Client: A cysteine at the end of a helix, flanked by leucine and arginine, marks this site on a bacterial core-binding (CB) domain-containing protein.

The target sequence is: MRAFRSDVLGFDAWCRGRGEQTVPARPEAIAAFLKDRGEKGAAPTWLARRKASLAKLHRLCRLPDPTVDDLVKLTLAALRREKGVAQKQAQP

The starting nanobody is: QVQLQESGGGLVQAGGSLRLSCVASGRTFRPAVVVWFRQAPGKERKFVAAIIFTLRYYAESVKGRFTISRDNAKNTVHLQMNSLKPEDTAVYYCHSVLDETDGEYWGKGTQVTVSS

The predicted pose of the binder on its target:
Amino acid sequence: MRAFRSDVLGFDAWCRGRGEQTVPARPEAIAAFLKDRGEKGAAPTWLARRKASLAKLHRLCRLPDPTVDDLVKLTLAALRREKGVAQKQAQP
Amino acid sequence: QVQLQESGGGLVQAGGSLRLSCVASGRTFRPAVVVWFRQAPGKERKFVAAIIFTLRYYAESVKGRFTISRDNAKNTVHLQMNSLKPEDTAVYYCHSVLDETDGEYWGKGTQVTVSS
């Protein structure tokens, strides 16, 4: 509950600064949040935990899970590629 | 063992108000998450409002008309429903997560009927 509480409150603060709703969250808001934190240096594991907490939040409210949207999945995949592919990528 | 109980439903004219309450039997009711849902006849159960830690959230259809609150002195969560419309007619359910060891709990529902 403490990690979940912290993750929810952190996303809520980010949403309030941008006029977004925390629950139900738009997939675009979640993708923007993950991208913003990733560009500021958040590790892929940190981003994955926030995604999991937001999925849990919507599950507890019995709302559709916005984190399964392709926009969120593709955003995370792109951030992972930027961090991991730089060492492995020899050719596109 | 914890059971949730909703109360405060009934028949009301359009434009009127009702106040629903959700309590747990037995011990202190200090849930981390409380969500109100409603189910109209022939429809799926839908989200209405939530209180999550200190944060409150509402479905667009009820924003400005419904207010969720917690009364710590009485260990009760309330749903104040104002400016009621016939489309608000439904069975209203309280759902909560009390703490990590207790799991999730549902009430049996309370009927709200709004006549035009």

Consultant: Every structure and binding outcome here is a prediction, with no affinity measurement behind it. Numbering runs sequentially along each chain, not by an antibody scheme. That cysteine, target C61, initially meets binder V35, F37 and F47. Each step is compared with the baseline, the best design so far.

Client: What happens in the binder's CDR2 with F to I at position 53 and L to M at position 55?

Consultant: The pair is predicted to be harmful. I53 keeps target R5 but loses F4 and V8, while M55 keeps D12 but loses L9. Reduced hydrophobic coverage of this helix may be the cost, though either substitution could be responsible.

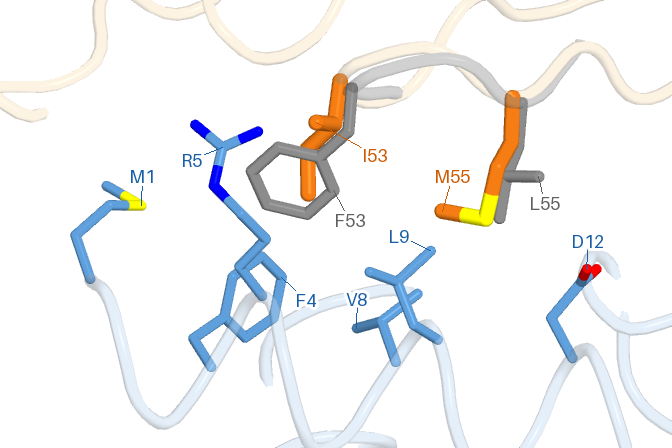
F to I at position 53 and L to M at position 55, with old side chains gray, new ones orange, and target residues including F4, V8 and L9 blue. Only one of the repeated predictions is pictured each time, with dashes for its possible hydrogen bonds; the text follows the consensus of the predictions, so the two can differ.

Client: And F to L at position 53 with Y to D at position 58?

Consultant: That design is predicted to bind worse. F53 lies against target F4, R5 and V8, and Y58 grazes Q21, but the variant cannot be placed reliably enough to compare contacts.

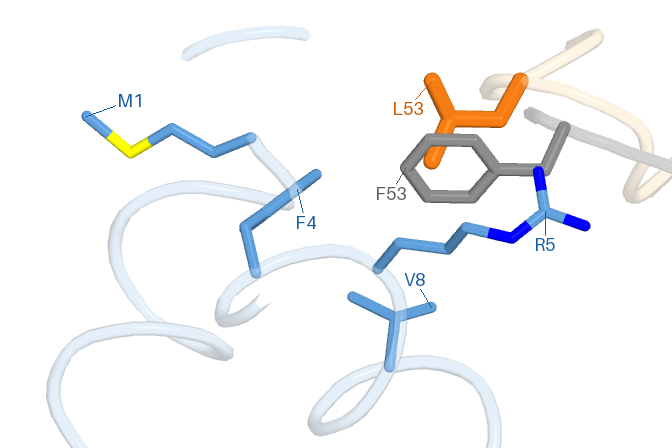
F to L at position 53, near target F4, R5 and V8.

Client: What about D to E at position 99, in CDR3?

Consultant: It is predicted to be helpful and becomes the baseline. D99 has no stable partner, whereas E99 rests against target M1, perhaps through its extra methylene. Binder V35 loses target C61.

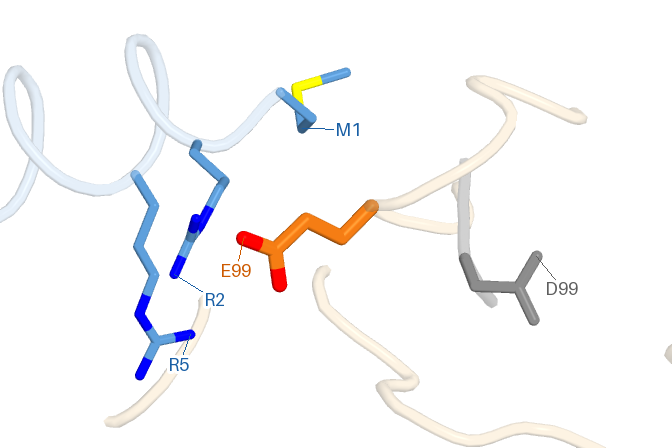
D to E at position 99, near target M1, R2 and R5, with the old binder overlaid on the new pose.

Client: L to A at position 55?

Consultant: Predicted binding is far worse. Leucine covers target L9 and D12, while alanine only brushes D12. Binder F53 also loses target F4, and E99 loses M1, suggesting that leucine's bulk helps seat other side chains.

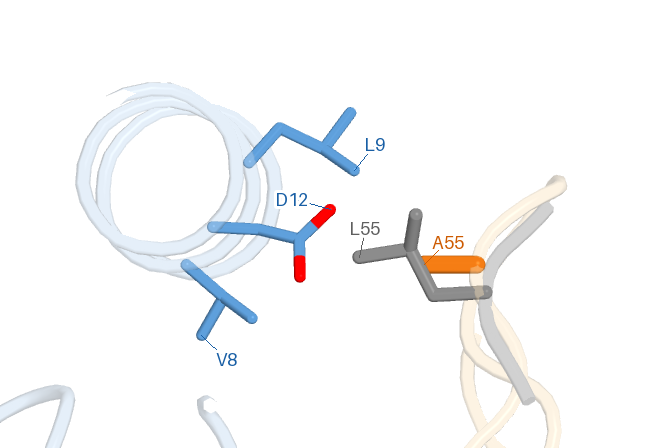
L to A at position 55, near target V8, L9 and D12.

Client: Y to F at position 57, in CDR2?

Consultant: This is predicted to bind better and is carried forward. Removing the hydroxyl sacrifices a hydrogen bond to target D12, but the ring stays against T22 and V23. Possibly that bond does not repay the cost of stripping water from the hydroxyl.

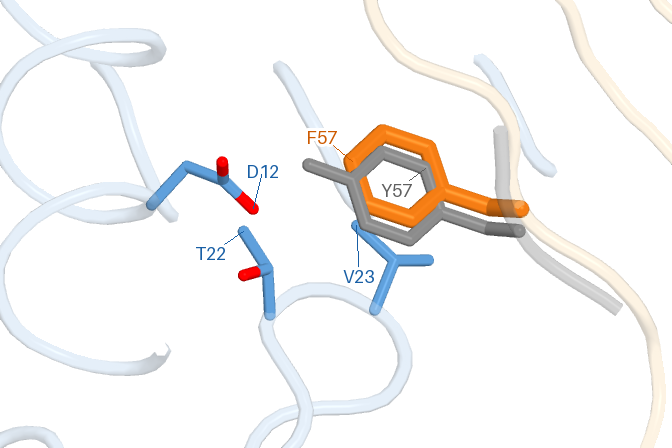
Y to F at position 57, near target D12, T22 and V23.

Client: Suppose we combine F to W at position 53, F to W at position 57 and E to V at position 99.

Consultant: Together they are predicted to be helpful, giving a new baseline with a shifted pose. W53 keeps target F4, R5 and V8 but leaves M1. W57 adds target V8, Q21, L57 and a hydrogen bond to D12. V99 trades target M1 for F4 and L60. Elsewhere, binder V35 regains target C61 as F37 and F47 leave it. Broader nonpolar packing may explain the gain, but this step cannot apportion credit.

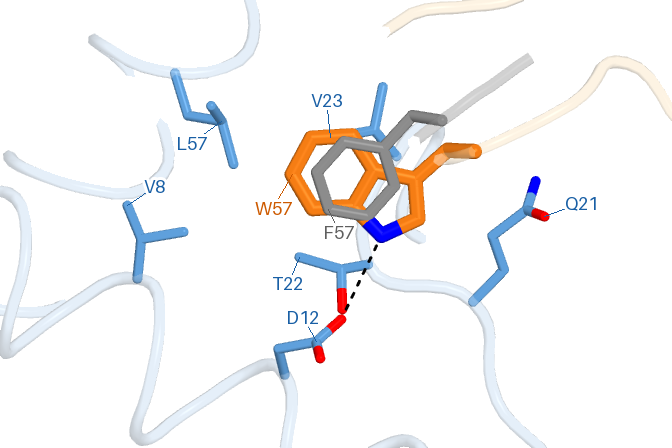
F to W at position 57, near target V8, D12, Q21, T22, V23 and L57.

Client: R to K at position 56 with W to F at position 57?

Consultant: The prediction is worse binding. Binder position 56 holds no lasting contact either way. The smaller ring at 57 retains only target T22 and V23, a plausible source of the loss.

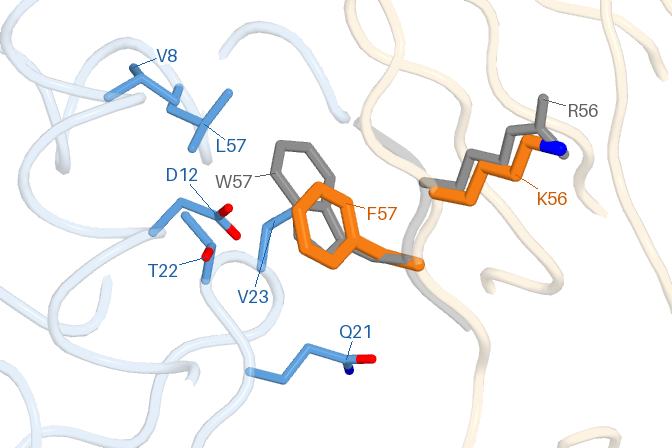
R to K at position 56 and W to F at position 57, with target D12, T22 and V23.

Client: What if W to F at position 57 comes with E to D at position 100?

Consultant: That is also predicted to be harmful. The ring gives up the same contacts, and the shorter acid in CDR3 no longer reaches target M1. Either could matter.

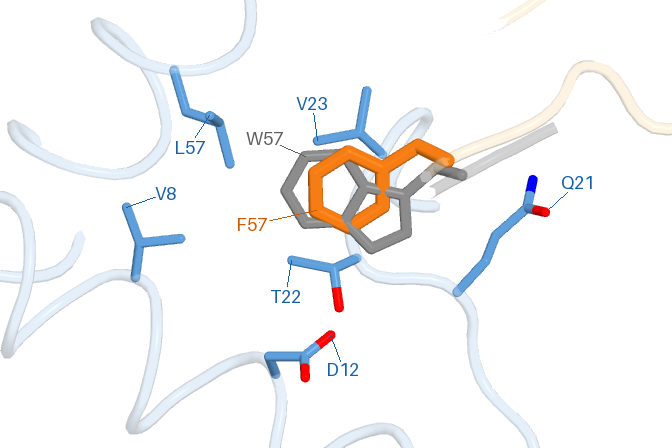
W to F at position 57, near target V8, D12, T22 and V23.

Client: How about V to H at position 33, H to K at position 95 and D to Q at position 102?

Consultant: This variant is predicted to bind far worse. In CDR1, V33 sits against target L60 and C61, whereas H33 scarcely reaches L60. In CDR3, H95 rests on target R62; K95 hydrogen-bonds to the L60 backbone but brings positive charge near that arginine. Q102 forfeits the salt bridge to target R59. Both packing and electrostatics probably suffer.

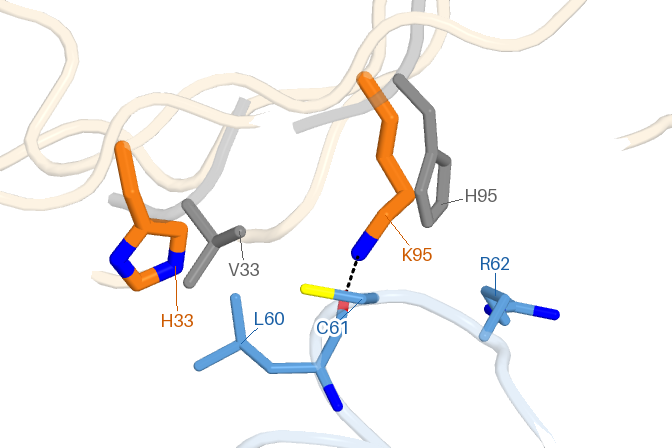
H to K at position 95 and V to H at position 33, near target L60, C61 and R62.

Client: V to E at position 99, alone?

Consultant: It is predicted to be very harmful. Glutamate touches target M1 and forms a salt bridge with R5, but abandons F4 and L60. The pose shifts, and binder W53 loses target V8. Although glutamate outperforms aspartate in the earlier setting, nonpolar packing appears more valuable here than a charge pair.

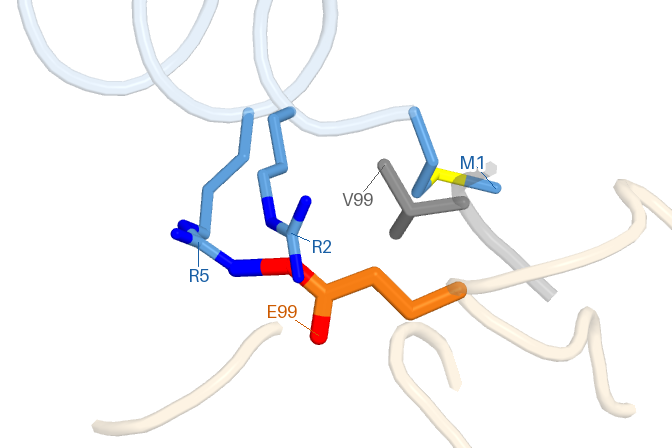
V to E at position 99, near target M1, R2 and R5, with the old binder overlaid on the new pose.

Client: Take V to S at position 33, V to L at position 97 and L to D at position 98.

Consultant: Much worse binding is predicted. S33 lets go of target L60 and C61, L97 keeps L60 but loses R62, and D98 loses a faint touch on L60. The pose moves too. Polar side chains may suit this greasy patch poorly, though no substitution is isolated.

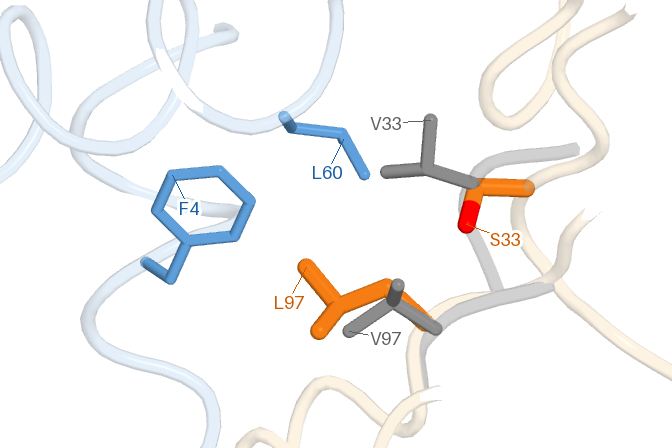
V to L at position 97 and V to S at position 33, with target F4 and L60 and the old binder overlaid on the new pose.

Client: A to P at position 32, in CDR1?

Consultant: Proline is predicted to be very harmful. Neither residue steadily touches the target, yet binder V99 loses target F4 and D102 loses its bridge to R59. The effect looks indirect, perhaps from proline constraining the backbone.

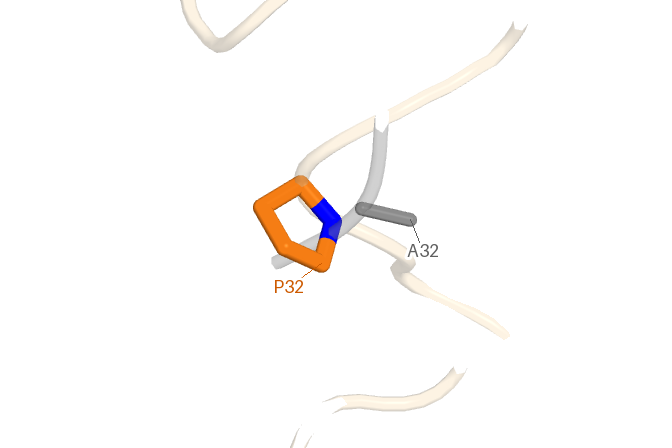
A to P at position 32, with no target residue near enough to draw.

Client: L to A at position 55 with V to E at position 97?

Consultant: These are predicted to bind far worse. A55 only skims target L9 and D12. E97 keeps target L60 and pairs with K56 but leaves R62. In the shifted pose, binder W53 loses target F4 and V8. Since alanine alone is costly earlier, glutamate's own effect is unclear.

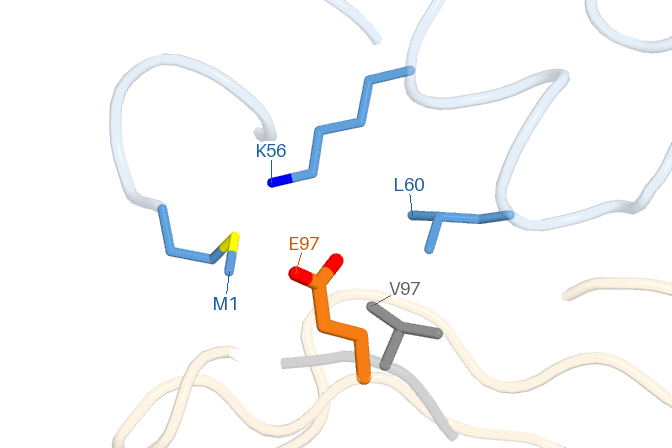
V to E at position 97, near target M1, K56 and L60, with the old binder overlaid on the new pose.

Client: And L to A at position 55 with R to K at position 56?

Consultant: Again, predicted binding is far worse. K56 finds no regular partner, and A55 makes only glancing contact with target L9, D12 and R16. Losing leucine's packing is the likelier cause.

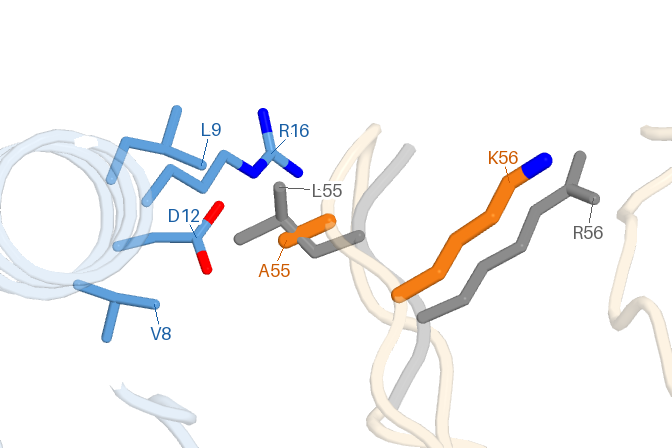
L to A at position 55 and R to K at position 56, with target L9, D12 and R16.

Client: What about V to I at position 33 with W to F at position 57?

Consultant: The combination is predicted to bind better and becomes the baseline. I33 keeps target L60 and C61. F57 holds target Q21, T22 and V23 while losing V8, D12 and L57. Meanwhile, binder I52 gains target V23 and L57, and binder H95 hydrogen-bonds to the L60 backbone. Because the same ring substitution fares worse with other partners, isoleucine's added bulk plausibly drives the gain, but it is not tested alone.

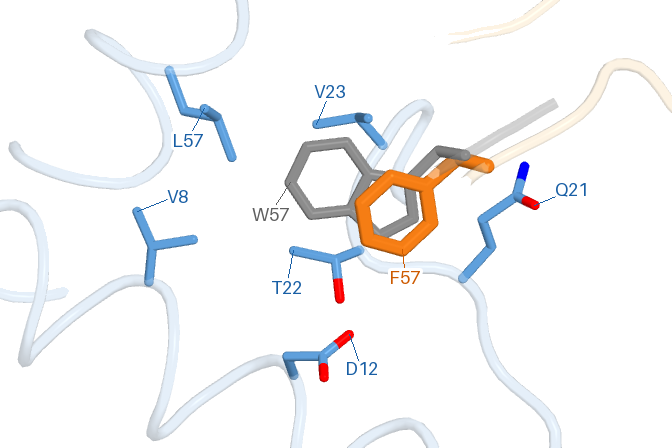
W to F at position 57, near target Q21, T22, V23 and L57.

Client: A to P at position 32 with W to F at position 53?

Consultant: That pairing is predicted to be very harmful. Position 32 still lacks a stable contact, and F53 keeps target F4, R5 and V8. However, binder F57 and Y58 lose target Q21, and F47 loses P24, suggesting poorer seating on that target loop.

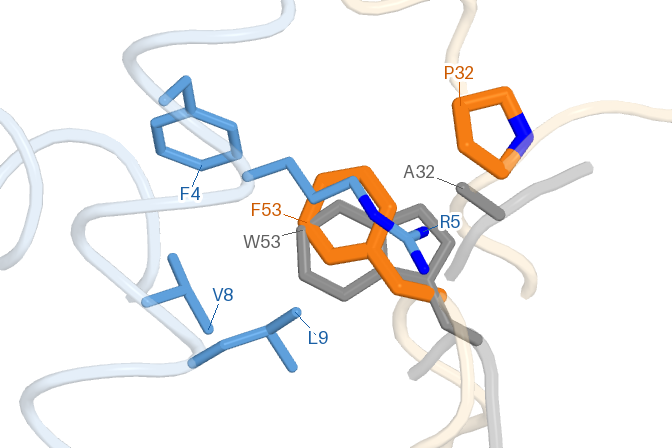
W to F at position 53 and A to P at position 32, with target F4, R5, V8 and L9.

Client: And W to F at position 53 by itself?

Consultant: It is predicted to bind worse, a smaller setback than with proline. The ring's partners are unchanged, so they do not explain it. Binder F57 and Y58 again lose target Q21, so tryptophan may help position CDR2.

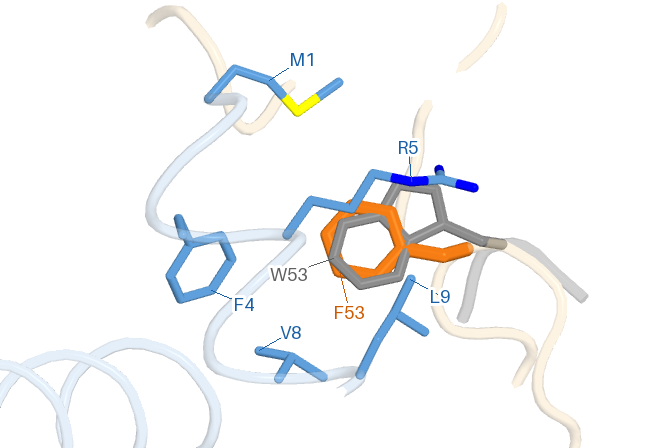
W to F at position 53, near target M1, F4, R5, V8 and L9.

Client: Which design comes out best overall?

Consultant: The one carrying V to I at position 33, F to W at position 53, Y to F at position 57 and D to V at position 99. It is predicted to bind far better than the start, with a confidently modelled interface.

Its sequence is: QVQLQESGGGLVQAGGSLRLSCVASGRTFRPAIVVWFRQAPGKERKFVAAIIWTLRFYAESVKGRFTISRDNAKNTVHLQMNSLKPEDTAVYYCHSVLVETDGEYWGKGTQVTVSS

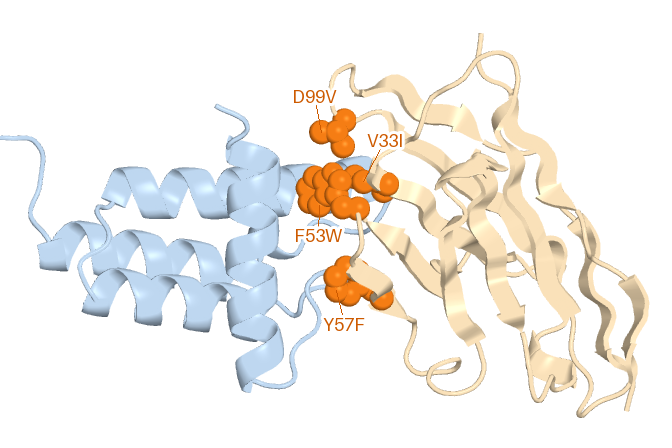
The final complex, with the target pale blue, the binder pale orange and side chains that differ from the start as orange spheres.

Client: So what does this target want from a binder?

Consultant: The predictions favor broad hydrophobic packing. Along the target's first helix, that means a large aromatic, W53, over F4, R5 and V8, a full-sized L55 against L9 and D12, and nonpolar V99 on F4. Binder position 57 suits an aromatic against target T22 and V23, with the preferred size depending on accompanying substitutions. Aliphatic binder I33 and V97 cover target L60, with I33 also on C61. Acidic binder D102 and E104 pair with target R59 and R62.

The predictions disfavor alanine at binder position 55, smaller side chains at 53, proline at 32 and an acid at 99. Less directly, they warn against polar residues at 33 and positive charge near target R62. They favor preserving the packing over trading it for a new salt bridge.